The binder covered a largely hydrophobic surface of a response regulator receiver domain protein from Bacteriovorax sp. BSW11_IV. This surface combined a helix rich in aromatic side chains with a neighbouring stretch of exposed backbone, and charged residues lay around its rim. The binder was a 67-residue miniprotein. No experiments were involved: all structures and binding effects were predicted by computation.

Target sequence: MRQGPALMKKIYFIERDRFLREFYEGFGKKYGVECYTDDSGIESTYIIKDMAPDVISLDVKTAIEVGLDEMMNVLNEEVISQIPVVLIQNPDEDLPEVLAKRAKKVLVRPLAIERLIDDLLE

Starting binder sequence: EEEEFSEEESEEIFREILRRFETSPPKIYLIPDGLLIYDPDTDKAFVLQNGRLRRVTLEEFERYARQ

The two are predicted to dock like this:
């Protein structure tokens, strides 16, 4: 078989919560987008570059727990730095400045899932 | 009354809700520390946090969704 859909959008979720990762993987299939998940992003530089996602969805709590220096090393890697990052934030959470400068957009919970795909790709 | 499920029960219920997504899509919100879920087939609402599913009232569902 030559390939799957060439124009299907790809979203790379960095999220520590296993249930959310499982949800994202199943949800994307229903809406015609490819959703990939990762619990940290660390040591995933080659995977992210090979997949070439259209957007990275980064949970802010996850980024802080992983370590901001290590997260920024991944996000600012030469190829990956060109991929838009959208942050998922809790309403009372402080947003580290290094993440805010790197991201194109911040979405604040609560977030309706039926609109999340569009909000990430806009 | 509110009902809290074991981790094993929560995983089973959550996966069942997801299996029905195509035919009976639940209303889901991404909330702090979890998911807020409304199942239209049973008219029941749940919060999933820390691997545990807890039943909530529809009034509670609306409050969580408005945060």

In the starting model, the binder's first helix laid Phe14, Leu18 and Phe21 along the target's Phe19, Phe23 and Phe27. The binder's second strand ran beside the target, with backbone hydrogen bonds from Ile28 to target Ile113 and from Leu30 to target Leu111. Each variant was built on the template, meaning the best design up to that point, and compared with it. The starting design was the first template.

As a result of E11A+Y29W+G51E, predicted affinity decreased. In the binder's first helix, Ala11 still touched target Phe19 but lacked the glutamate's salt bridge to Arg18, while the binder's new loop residue Glu51 formed its own bridge to that arginine. On the second strand, Trp29 kept the tyrosine's contacts with target Leu111 and Ala112 and also reached Pro110. These added contacts brought no net benefit, and the cost could not be assigned to one mutation.

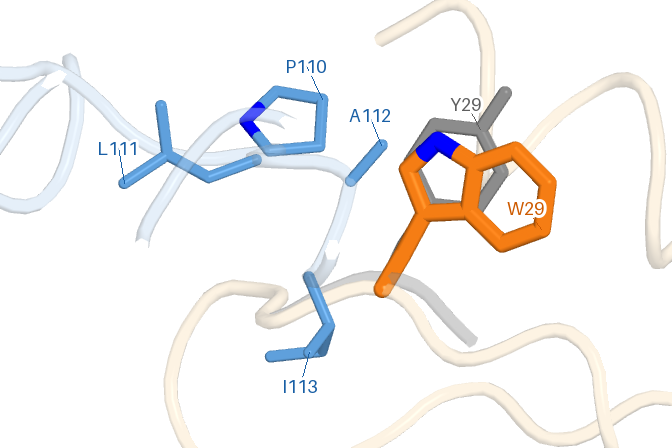
Y29W beside target Pro110, Leu111, Ala112 and Ile113, with the old side chain in gray, the new one in orange and target residues in blue. Each close-up shows one of several predicted models, with close polar atoms joined by dashes; a bond that most other predictions lack is treated as absent in the text.

Introducing F21Y+Y29M+L30I gave looser modelled binding. The binder's Tyr21 stayed against target Lys30 but left Phe27, and its Met29 lay along target residues Pro110 to Ala112. Binder Ile30 retained the backbone hydrogen bond to target Leu111, although its side chain exchanged that leucine for Tyr24. The hydrogen bond from the backbone of binder Ile31 to target Arg109 also disappeared. Isoleucine branches closer to the backbone than leucine and may have fitted less well, but the other mutations could equally have contributed.

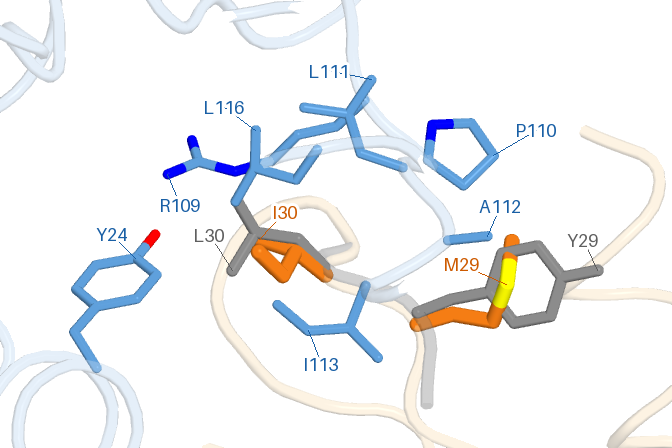
L30I and Y29M with target Tyr24, Arg109, Pro110, Leu111, Ala112 and Ile113.

The E12A+P32A+E59A variant was expected to bind on par with the template. Neither binder glutamate had made lasting contact with the target. The binder's loop residue Pro32 had rested against target Asn90, Pro91 and Arg109, which the smaller alanine only grazed, while binder Asp33 gained a hydrogen bond to Asn90. Binder Phe21 and Leu30 lost touch with target Phe27 and Leu20, respectively, with no evident net cost.

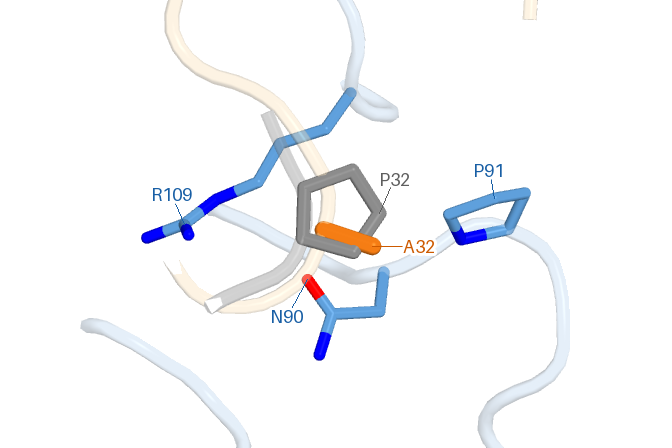
P32A near target Asn90, Pro91 and Arg109.

With L18F+I31E+L48M, the target was held far more weakly in the prediction. Binder Leu18 had sat against target Phe23, whereas the larger phenylalanine lay farther along the target helix, at Gly26, Phe27 and Lys30. Binder Glu31 only brushed target Arg109 and Pro110, without the former backbone hydrogen bond, and binder Met48 preserved the contact with target Phe19. The salt bridge between binder Asp33 and target Lys61 was lost too. A ring too bulky for the seat beside Phe23 was one plausible cause.

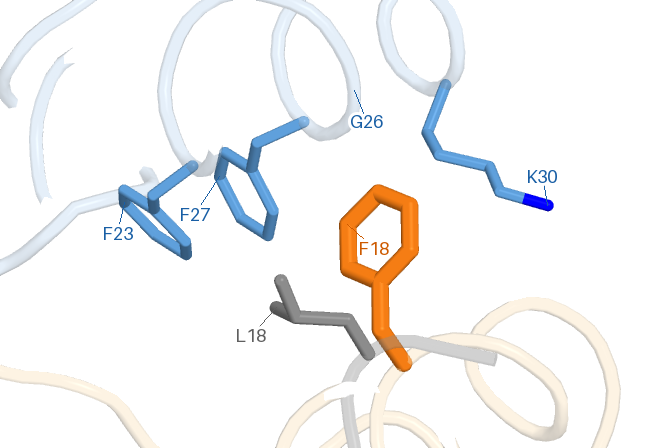
L18F with target Phe23, Gly26, Phe27 and Lys30.

L35W+R66W was a heavy loser in computed binding. On the binder's third strand, Leu35 had met target Leu20, and tryptophan extended this contact to Phe19. In the binder's second helix, Arg66 had scarcely reached target Pro110, and its replacement made no lasting contact. Binder Ile31 again lost its hydrogen bond to target Arg109. Because position 35 faced the hydrophobic patch directly, crowding by the large indole ring seemed the likelier explanation.

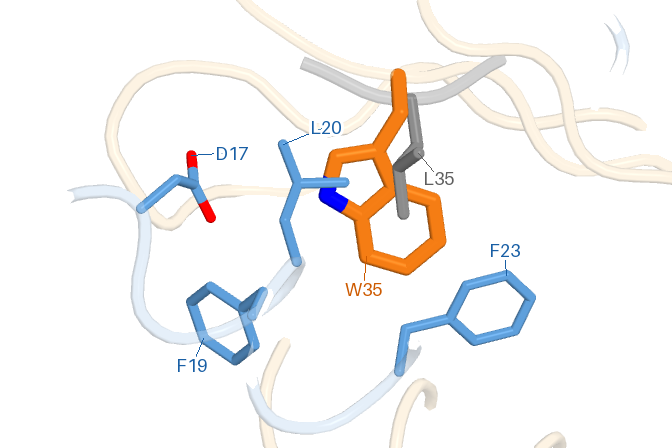
L35W with target Asp17, Phe19, Leu20 and Phe23.

Predicted affinity held after E11R+E22L, although both mutations removed salt bridges from the binder's first helix. Arg11 stayed against target Phe19 but now placed a positive charge near target Arg18. Binder Leu22 replaced the ionic link to target Lys30 with nonpolar contact along Lys29 and Lys30. Exposed salt bridges often contribute little because water competes for the charges, which may explain this tolerance. The bond from binder Ile31 to target Arg109 was also absent, suggesting that it was dispensable.

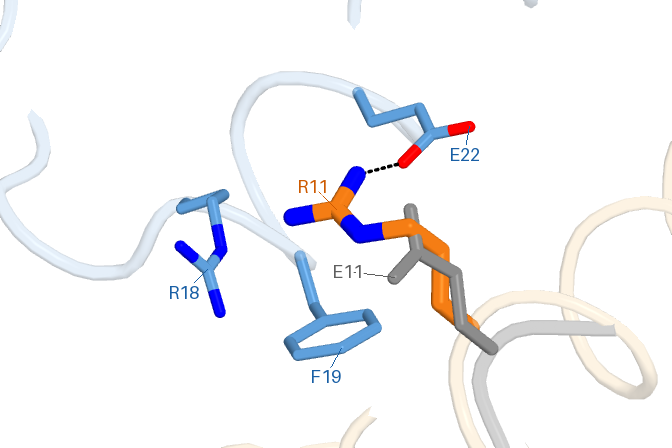
E11R near target Arg18, Phe19 and Glu22.

Introducing Y29W+P32N+R66Q loosened modelled binding. Binder Trp29 touched target Leu111 and Ala112, as tyrosine had, and binder Gln66 remained at the fringe of target Pro110. Binder Asn32 kept target Asn90 but gave up Pro91 and Arg109. Since alanine had been tolerated at position 32, thinner contact there was an incomplete explanation. Suspicion also fell on Trp29, now present in two unfavourable variants, though never alone.

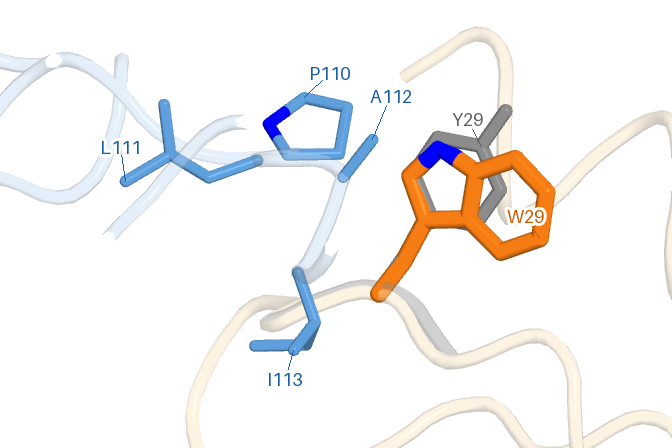
Y29W beside target Pro110, Leu111, Ala112 and Ile113.

The I31V+D33G+Y64K variant was expected to bind more strongly, and it became the template. At the end of the binder's second strand, Val31 only skimmed target Arg109 and Pro110 and lacked the earlier hydrogen bond. Binder Gly33 gave up the salt bridge to target Lys61, and binder Lys64, like the tyrosine before it, hardly reached target Pro110. Binder Phe14 also lost target Phe19. The contacts therefore did not explain the gain, although glycine, which permits unusual backbone angles, may have eased the loop.

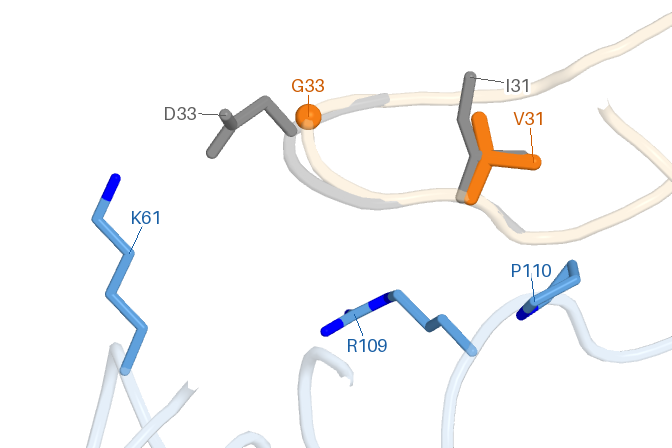
I31V and D33G with target Lys61, Arg109 and Pro110.

With P32W+L35I, the predicted hold on the target was much weaker. The binder's Trp32, despite its size, reached only Asn90 of the proline's target partners. Binder Ile35 kept target Leu20 but lost Phe23, which leucine had touched in this template. Both a larger and a differently branched residue at position 35 had now accompanied large losses. This suggested a need for leucine's shape, although the bulky Trp32 could also have been responsible here.

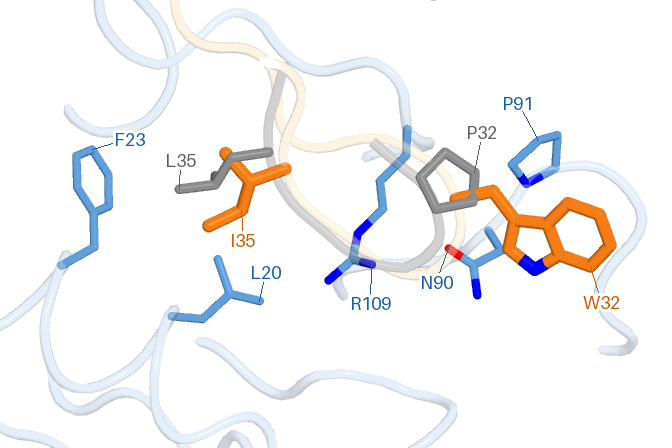
P32W and L35I with target Leu20, Phe23, Asn90, Pro91 and Arg109.

I28L+Y29F+Q67M was neutral for computed binding. Binder Leu28 preserved the contacts with target Phe23 and Ile113, including the backbone hydrogen bond. Binder Phe29 covered target Leu111 and Ala112 as tyrosine had, implying that the hydroxyl group mattered little. At the binder's C terminus, Met67 made fainter contact with target Pro110 than glutamine had. The template was retained.

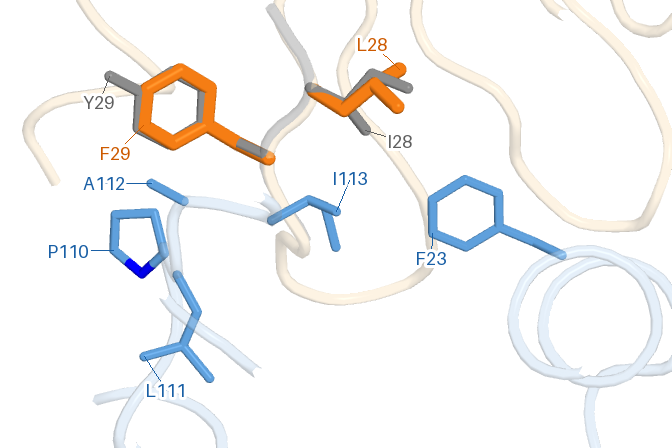
I28L and Y29F with target Phe23, Pro110, Leu111, Ala112 and Ile113.

As a result of P26L+D41K, predicted affinity increased, and both mutations were carried forward into a new template. Neither binder position, 26 in the second strand or 41 in a loop, contacted the target steadily before or after. The first helix nevertheless settled more fully: binder Phe14 regained target Phe19, binder Leu18 reached target Glu22, and binder Phe21 reached target Phe23. The effect was presumably indirect. Proline lacks an amide hydrogen and often suits strands poorly, so its removal may have helped, but it was not tested separately.

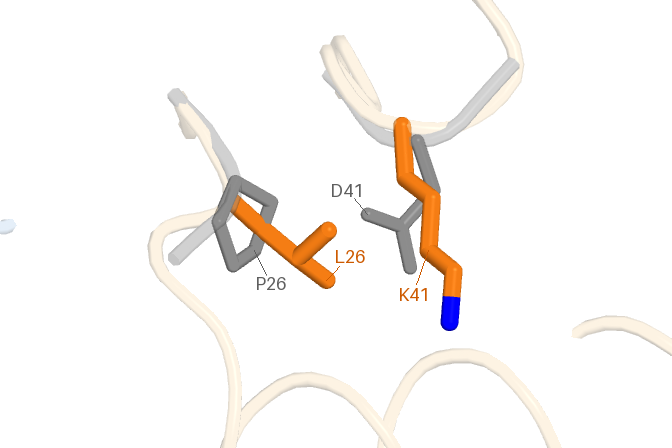
P26L and D41K, with no target residue close enough to be drawn.

Introducing F14L+I28M led to looser modelled binding. In the first helix, binder Leu14 touched target Phe19 but no longer spanned across to Phe23, which binder Phe21 also lost. Binder Met28 kept the strand's contacts with target Phe23 and Ile113. New interactions elsewhere, including a salt bridge from binder Glu7 to target Arg18, did not compensate. Poorer overall coverage of Phe23 may have been the cause, or the greater flexibility of methionine.

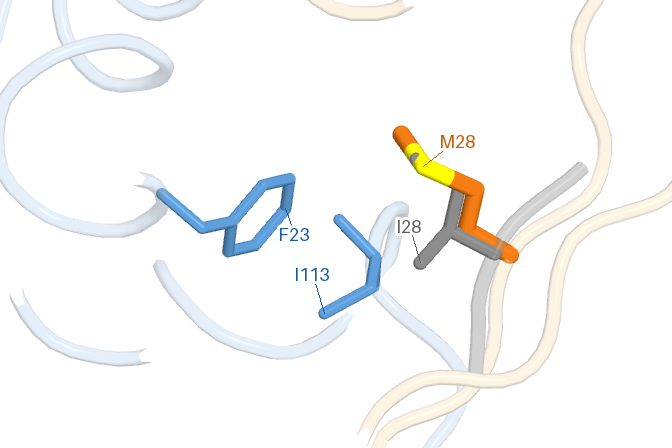
I28M with target Phe23 and Ile113.

The E1N+S24Q variant was expected to match the template in binding. The binder's first residue made no lasting target contact in either form. Its loop residue 24 formed a hydrogen bond to target Lys30 through the backbone, which glutamine could supply as readily as serine.

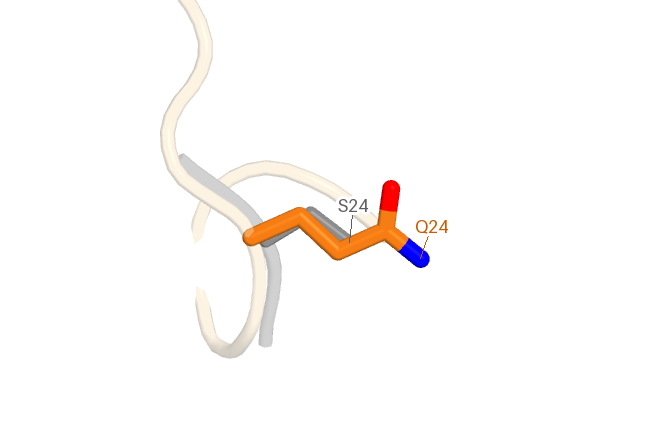
S24Q, with no target residue close enough to be drawn.

With P32A+V47I, the target was predicted to be held about equally tightly. Binder Ala32 brushed target Asn90 and Arg109 and no longer reached Pro91. Position 47, on the binder's fourth strand, stayed out of the interface as either valine or isoleucine. The proline's contacts again appeared to add little.

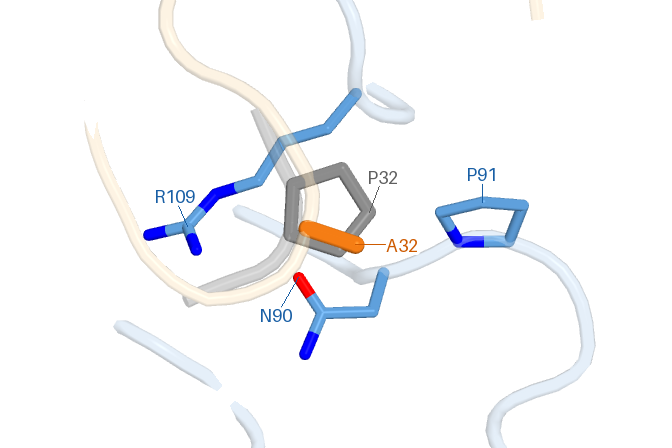
P32A near target Asn90, Pro91 and Arg109.

E22L+P32A+V47I, which added one mutation to the previous pair, was also neutral for computed binding. Binder Glu22 had no persistent target partner in this template, whereas leucine lay against target Gly26, Lys29 and Lys30. Binder Ala32 touched only target Asn90, and binder Phe21 lost target Tyr31. Extra nonpolar contact at this rim thus offered no clear advantage.

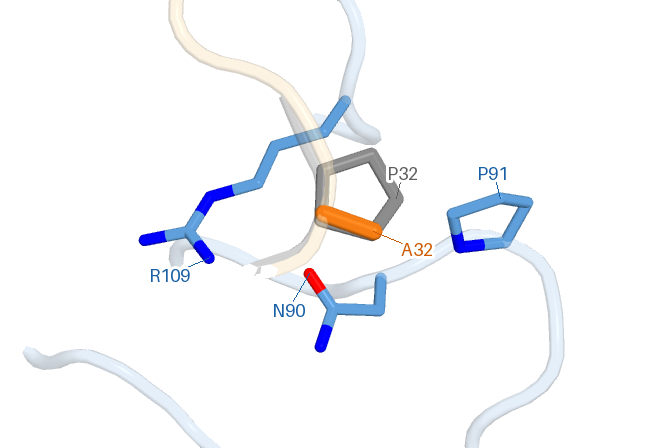
P32A near target Asn90, Pro91 and Arg109.

Predicted affinity was essentially unchanged by E4H+E59A. These mutations removed negative charges from the binder's first strand and second helix. Neither position engaged the target before or after, consistent with the lack of effect.

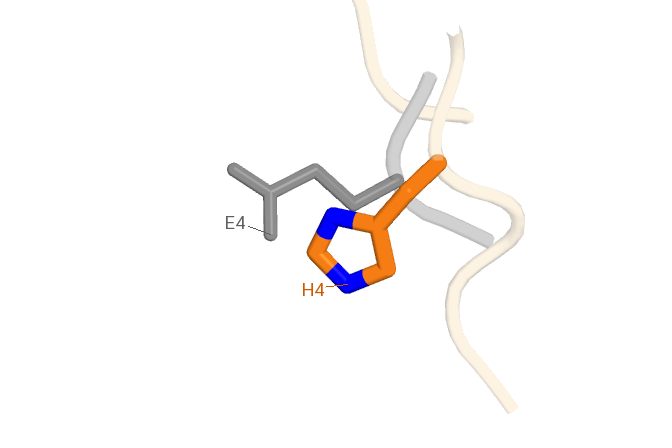
E4H, with no target residue close enough to be drawn.

Introducing E1N+P32A left modelled binding steady. Binder Asn1 remained clear of the target, and binder Ala32 retained only target Asn90. Binder Phe14 lost its contact with target Phe23, which cautioned against blaming that contact alone for the earlier result with F14L+I28M.

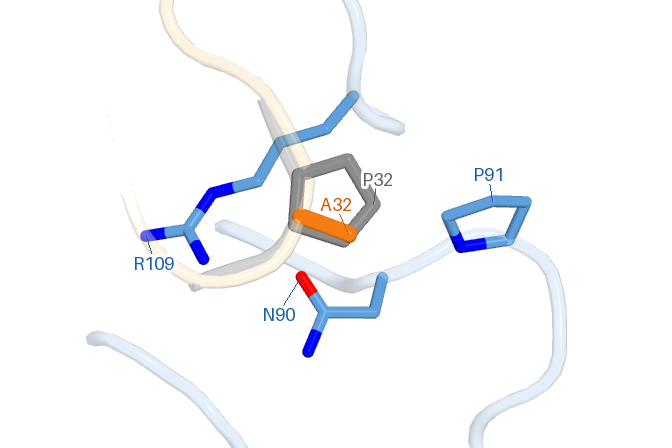
P32A near target Asn90, Pro91 and Arg109.

The best design overall carried P26L+I31V+D33G+D41K+Y64K. It was predicted to bind better than the starting design, with a confidently modelled interface.

Final binder sequence: EEEEFSEEESEEIFREILRRFETSPLKIYLVPGGLLIYDPKTDKAFVLQNGRLRRVTLEEFERKARQ

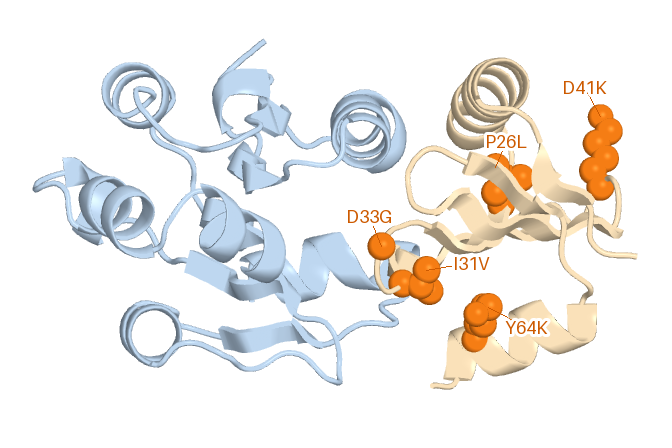
The final complex, with the target in pale blue, the binder in pale orange and side chains that differ from the start as orange spheres.

The predictions favoured a binder that covered the target's Phe19, Leu20 and Phe23 with closely fitted hydrophobic side chains: phenylalanine at binder positions 14 and 21, and leucine at 18, 30, 35 and 48. They also favoured a strand paired with the backbone of target Leu111 and Ile113, carrying isoleucine or leucine at binder position 28 and tyrosine or phenylalanine at 29. Proline or alanine served at position 32, and the salt bridges at the rim appeared replaceable. The predicted gains came from mutations at or beyond the edge of the interface, which left these central side chains in place. The substitutions to avoid, with the caveat that none was tested alone, were added bulk at binder positions 18, 29, 32 and 35, a smaller side chain at 14, and isoleucine in place of leucine at 30 or 35.